The site addressed here on the AtuA-like ferredoxin-fold domain-containing protein from Actinomycetes posed a problem of mixed chemistry. Its strands and loops displayed nonpolar side chains among charged residues and exposed backbone, so a binder had to cover a greasy surface while accommodating polar groups otherwise satisfied by water. All structures and binding effects described here were predicted by computation, not measured.

Target sequence: MNSEVTVDDVADVRTGDKGDTAIVAVFPRRSEMYDAVLNAMSEDAVASFLGAGVTGPVRRTPMRGVRGIVFEVPGLLGGGVTGSPVLDGHGKCLSYLVATMPLPGLGHPL

Starting 75-residue minibinder: SVYPLSEEELREAVRERLIKKGMKEKDITDDVIDVVIEAAPPINFPFPEEADEAEIESMFSIFYFMAKRYKELNQ

Predicted starting complex, target first:
């Protein structure tokens, strides 16, 4: 029972690798939702959601010209272990994981 | 890479990778290429001098989306 909006409900997610740092790009689908998604996806919120695989501070960069938000997540894809039982020793499909992140305060889609 | 790419070489490399991802050549205008090139410094991606091929390929899942989103917003 998920009573909250998730990233997947409001945005598209793409990921890339930069050394041992994961790059997670979030692209809200509607202009009016951009600031709400940005504010809900703070650096701390993203780091907390991704859990133990994160080895340093998450850096968030708004890219408004493409209605996007980019996160640098140190350590996650460099062979780190996530806190998720499904992803023990695994973790290469970050986009689907981030898509499930709850965004409290955005309400429920009708 | 032994030397940094020239600006023209970098732009052509971006064009080639966007085509490989499925973007039509006619849609890859100079401002679309600019968007991709401008994205690298804010995310501290050392494009392309320090990145290996696998890193470049993975990052183009992001850059391709940025290029297409830019076209959508500026049509």

The binder met the target through its second helix, the following loop and its third helix. Each variant was made from, and compared with, the best design so far, termed the template.

## E55H

Under E55H, predicted binding was worse. The glutamate, in the third helix, had rested against target K18 and hydrogen-bonded to the backbone of G19. Histidine bonded to target D17 instead, and binder S58 lost contact with target G16. The new bond apparently did not repay these losses, and the template was retained.

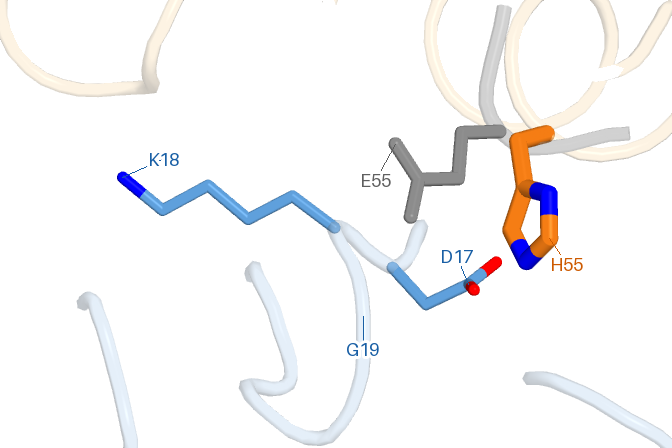
E55H beside target D17, K18 and G19, with the old side chain gray, the new one orange and target residues blue. Dashes in these pictures mark polar contacts in a single prediction; a bond that most other predictions lack is treated as absent in the text.

## R69I

Introduced into the third helix, R69I improved the predicted affinity. Arginine had touched target V66 and hydrogen-bonded to the backbone of P28, V66 and R67, but its charge lay close to that of R67. Isoleucine lay against target F27, V66 and R67. Relief of repulsion and added nonpolar contact plausibly outweighed the lost bonds and a lost contact between binder P42 and target M63. This variant became the template.

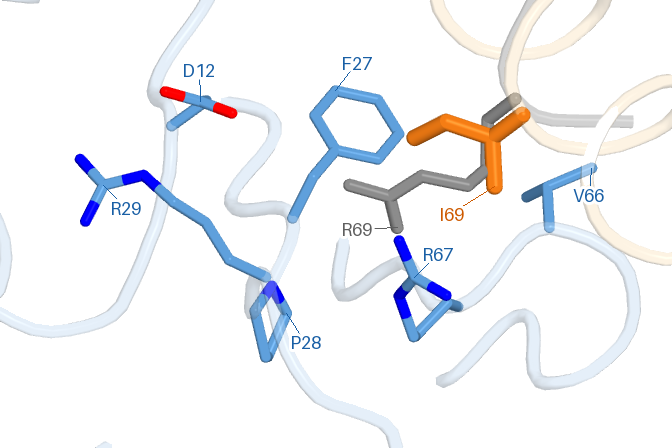
R69I among target D12, F27, P28, R29, V66 and R67.

## F65K

The computed effect of F65K was a large reduction in target engagement. Phenylalanine had extended from the third helix across target D12, R14 and F27, whereas the lysine variant could not be placed reliably. A positive charge near R14 may have been unfavorable in this template, although no dependable structure supported that inference. The substitution was discarded.

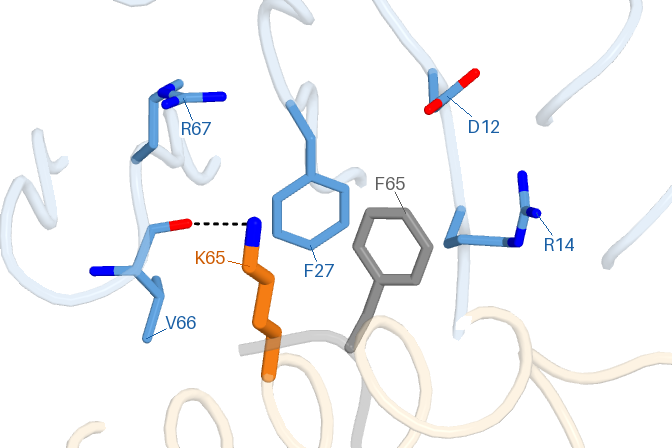
F65K with target D12, R14, F27, V66 and R67.

## N44K/M59Q

With N44K/M59Q, binding was expected to fall far below that of the template, which was kept. Binder loop residue N44 had hydrogen-bonded to target E72, and M59, in the third helix, had covered target G16 and I23. No credible binding arrangement emerged. Polar glutamine may have suited that surface poorly, but its effect was inseparable from that of the lysine.

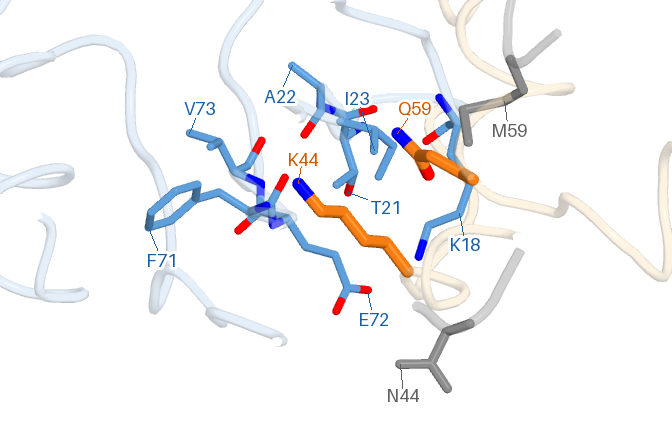
N44K/M59Q laid onto the earlier design's pose, near target K18, I23 and E72.

## M59W/Y70L

The prediction for M59W/Y70L was greatly weakened binding. In the template's third helix, M59 met target G16 and I23, while Y70 only grazed target G65 and V66. The variant's position was uncertain. A rigid indole might not fit where flexible methionine had lain, though loss of the tyrosine could also have contributed. Neither substitution was kept.

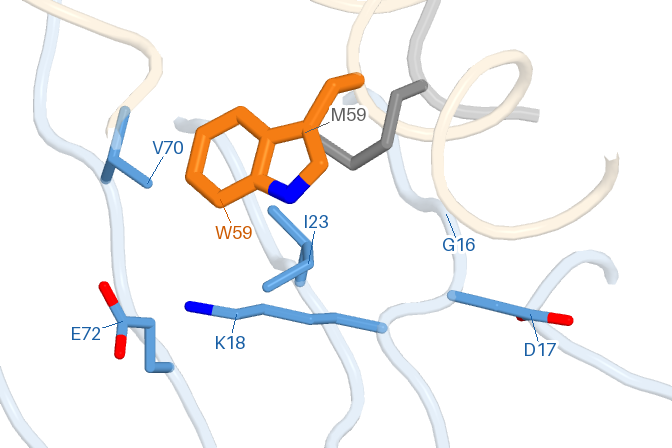
M59W near target G16, K18, I23 and V70.

## I43M/E72N

Under I43M/E72N, modelled binding was worse, and the template stood. Binder I43, in the second helix, had touched target V70 and E72 and made a backbone hydrogen bond to K18; methionine preserved only the V70 contact. In the third helix, replacing the binder's own E72 removed a salt bridge to target R67, which also lost contact with binder I69. Either substitution could have caused the decline.

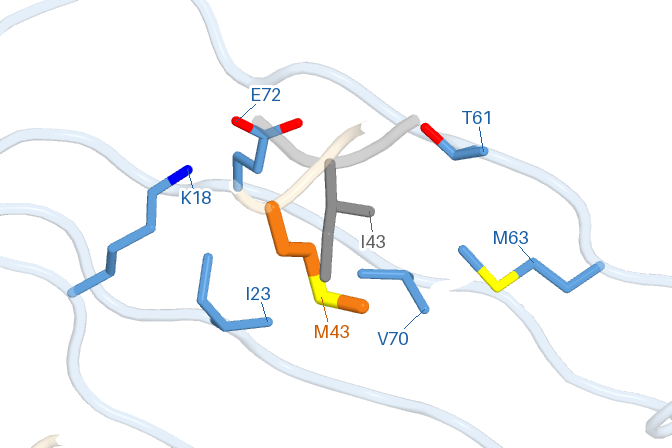
I43M near target K18, I23, V70 and E72.

## P42K/F65A

Introduced together, P42K/F65A gave a higher predicted affinity. Proline in the second helix had only skimmed the target, whereas K42 made a backbone hydrogen bond to target R59 and leaned on M63. Binder A65 kept the contact with target F27 but gave up those with D12 and R14. The gain may have arisen at position 42, although neither substitution was tested alone. Both entered the template.

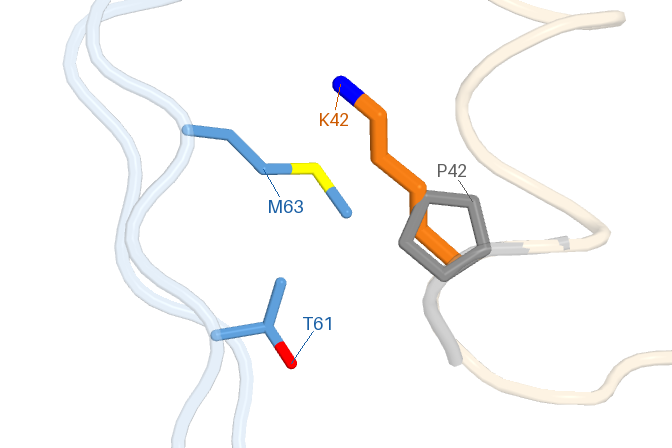
P42K beside target T61 and M63.

## N44G

N44G left computed engagement comparable to that of the template. Asparagine had hydrogen-bonded to target E72 and made a backbone bond to K18; glycine scarcely reached either. Binder K42, I43 and L73 also lost contacts, while binder S58 gained a hydrogen bond to target D17 and binder E72 a salt bridge to target R67. These changes may have offset one another, and the glycine was not adopted.

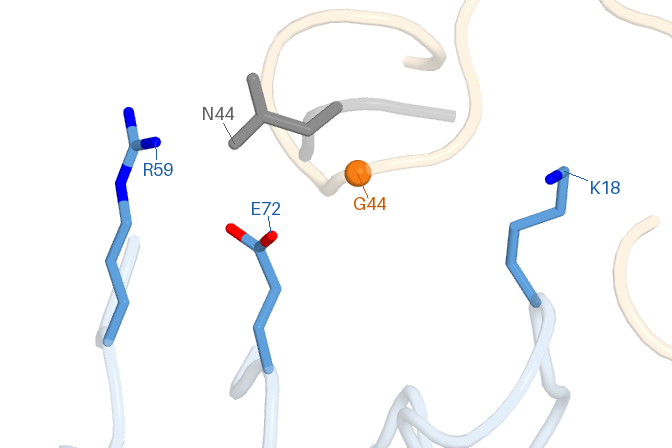
N44G with target K18, R59 and E72.

## A13L

With A13L, binding was expected to stay level. Neither alanine nor leucine at this first-helix position made persistent contact with the target, which probably explained the indifference. Binder S58 and E72 gained interactions with target D17 and R67, respectively, without evident benefit. The template was unchanged.

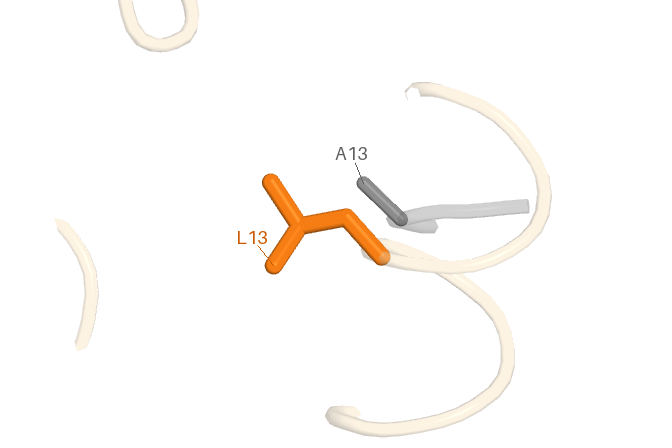
A13L, with no target residue close enough to be drawn.

## A51V/A65K

The calculations suggested that A51V/A65K weakened binding severely. Binder A51, in the loop, had no lasting target contact, and A65 had touched target F27. The variant yielded no trustworthy complex. Branched valine might have disturbed the loop, or lysine the interface, but the contacts did not settle the cause. The pair was dropped.

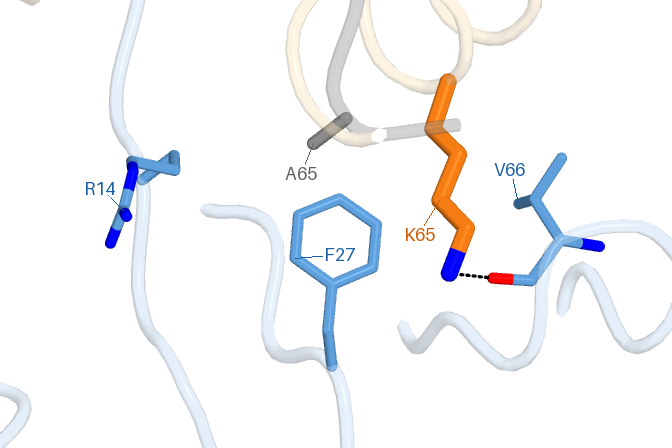
A65K, from A51V/A65K, near target R14, F27 and V66.

## N44G/A65K

Under N44G/A65K, predicted binding was essentially unaffected. Where alanine had met only target F27, K65 also reached D12 and R14, forming a salt bridge with D12 that repulsion from R14 may have cancelled. Binder G44 kept the backbone bond to target K18 but lost the bond to target E72, and binder I43 lost its bond to K18. The template remained in place.

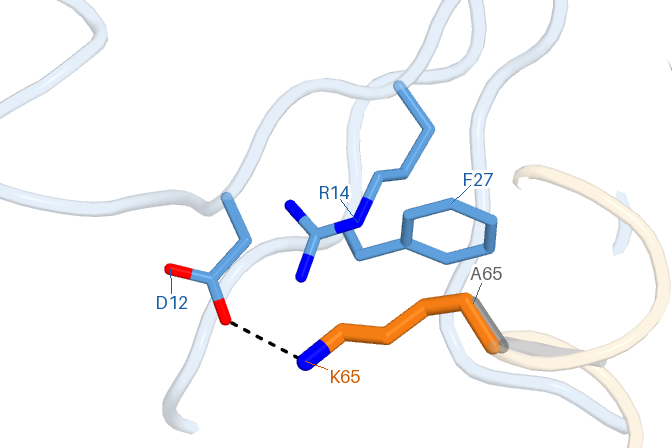
A65K, from N44G/A65K, with target D12, R14 and F27.

## R17N/A65K

Introduced into the binder, R17N/A65K conserved the modelled affinity and was not carried forward. Binder position 17 had no stable target contact before or after. K65 again lay against target F27, between attractive D12 and repulsive R14. Lysine was thus tolerated here, suggesting that the loss with A51V/A65K involved the valine or that particular combination.

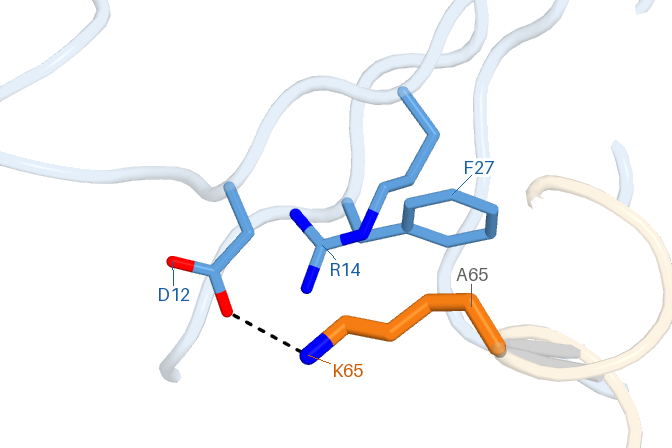
A65K, from R17N/A65K, with target D12, R14 and F27.

## I62T/I69W

The effect of I62T/I69W was a sharp reduction in predicted engagement. Along the third helix, I62 had nestled among target R14, T15, I23 and A25, and I69 against F27, V66 and R67. No reliable placement was found for the variant. Threonine offered less nonpolar surface and tryptophan demanded more room, so either could have been responsible. Both isoleucines were retained.

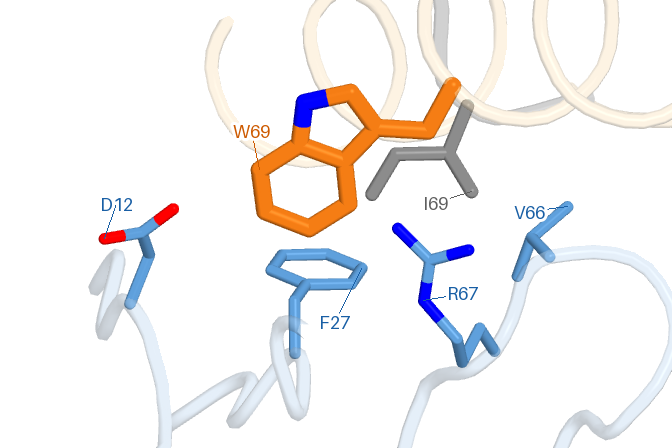
I69W laid onto the earlier design's pose, with target D12, F27, V66 and R67.

## I69V

With I69V, binding was expected to remain near that of the template. The shorter side chain lost target F27 but still met V66 and R67, and binder E72 gained its salt bridge to R67. A compact aliphatic residue therefore seemed sufficient here, and isoleucine stayed in the template.

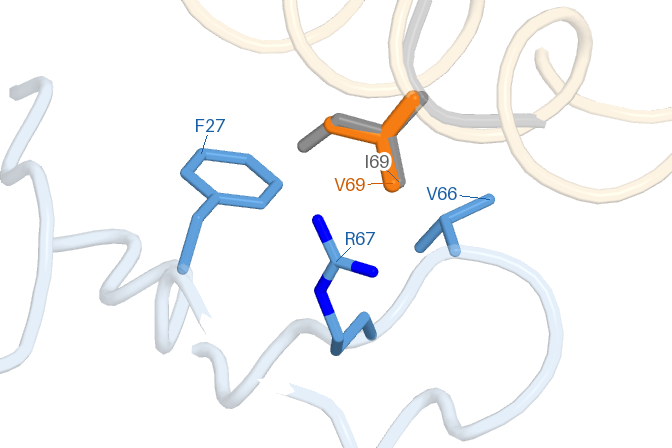
I69V beside target F27, V66 and R67.

## S61D/A65K

The prediction was that S61D/A65K left binding about unchanged. Aspartate in the third helix, like the serine before it, only brushed target R14 and T15. K65 once more kept contact with target F27 and added a salt bridge to D12 beside the like charge of R14, apparently for no net gain. Neither substitution was adopted.

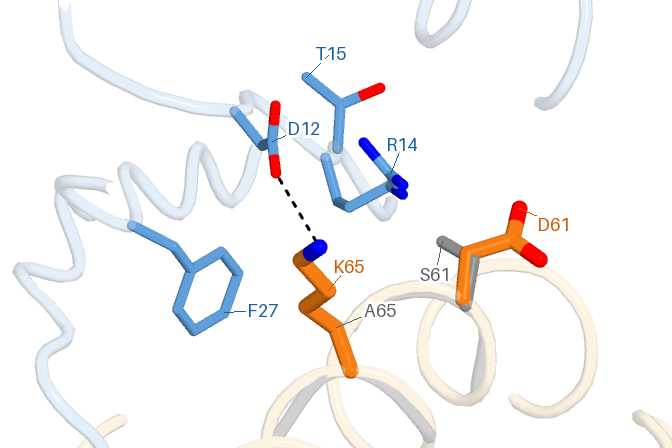
S61D/A65K with target D12, R14, T15 and F27.

## E55W

Under E55W, computed binding was far worse, and glutamate was kept. Its hydrogen bond to the backbone of target G19 gave way to a glancing contact between tryptophan and target D17. Binder N44 lost its bond to target E72, while binder V35 came against target V66. As with histidine, an aromatic ring seemed unable to replace the carboxylate at G19.

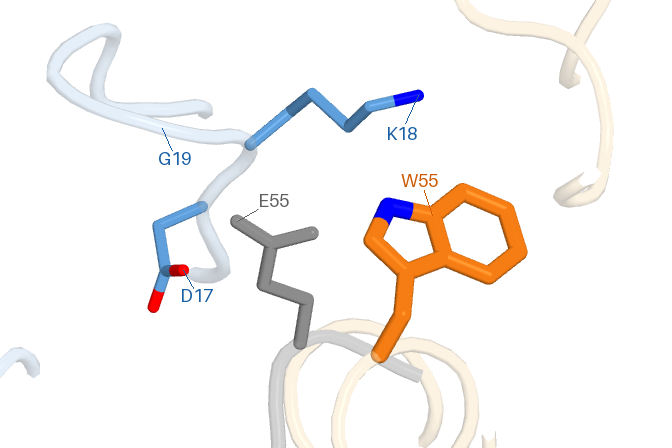
E55W beside target D17, K18 and G19.

## I62K

Introduced alone, I62K severely compromised the predicted affinity. Isoleucine had contacted target R14, T15, I23 and A25, and the variant had no well-defined binding mode. Lysine would presumably have buried a charge against nonpolar I23 and A25, close to positive R14. The substitution was rejected.

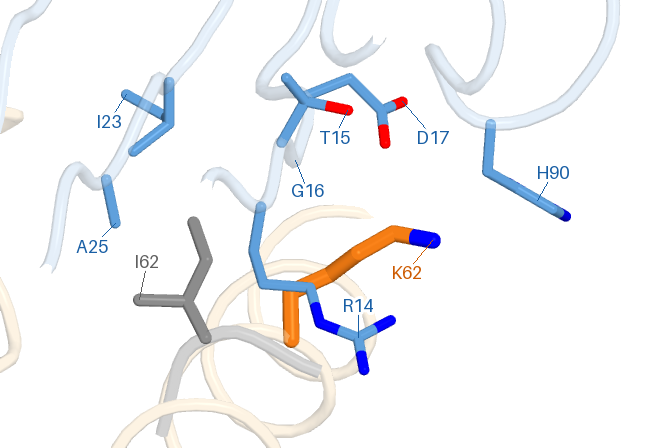
I62K among target R14, T15, I23 and A25.

## The resulting design and the preferences of the site

The best design overall carried P42K/F65A/R69I. It was predicted to bind far better than the starting design, with a confidently modelled interface.

Final sequence: SVYPLSEEELREAVRERLIKKGMKEKDITDDVIDVVIEAAPKINFPFPEEADEAEIESMFSIFYAMAKIYKELNQ

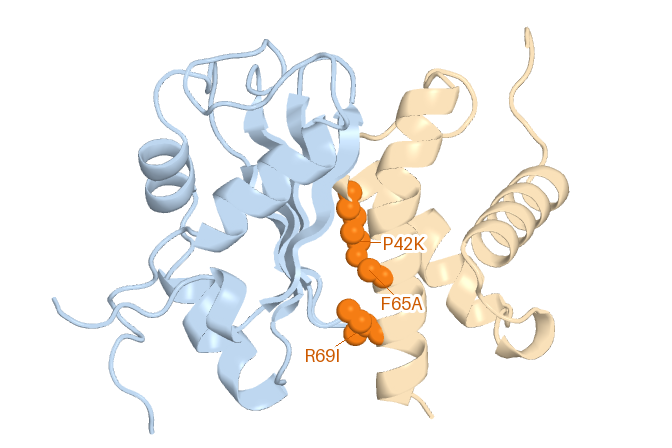
The final complex, with the target pale blue, the binder pale orange and side chains that differ from the start as orange spheres.

The predictions favored a nonpolar face on the third helix, with binder M59 and I62 over target I23, and M66, I69 and L73 around target V66. Position 69 was best served by a compact aliphatic residue, either isoleucine or valine. Support for an uncharged residue at 62 was direct, whereas that for methionine at 59 came only from paired substitutions, and M66 and L73 were never varied.

Around this face, the predictions favored glutamate at binder position 55, bonded to the backbone of target G19, and lysine at 42 together with alanine at 65. Binder I43 linked target K18 and V70, although its contribution was not isolated. Binder positions 13, 17, 44 and 61 tolerated some change. Lysine at 65 offered no evident advantage and depended on context, being tolerated in several variants but accompanying large predicted losses in others. The changes to avoid were aromatic residues at 55, a positive charge at 62 and arginine at 69 beside target R67, along with, less certainly, polar or bulky replacements at 59 and tryptophan at 69.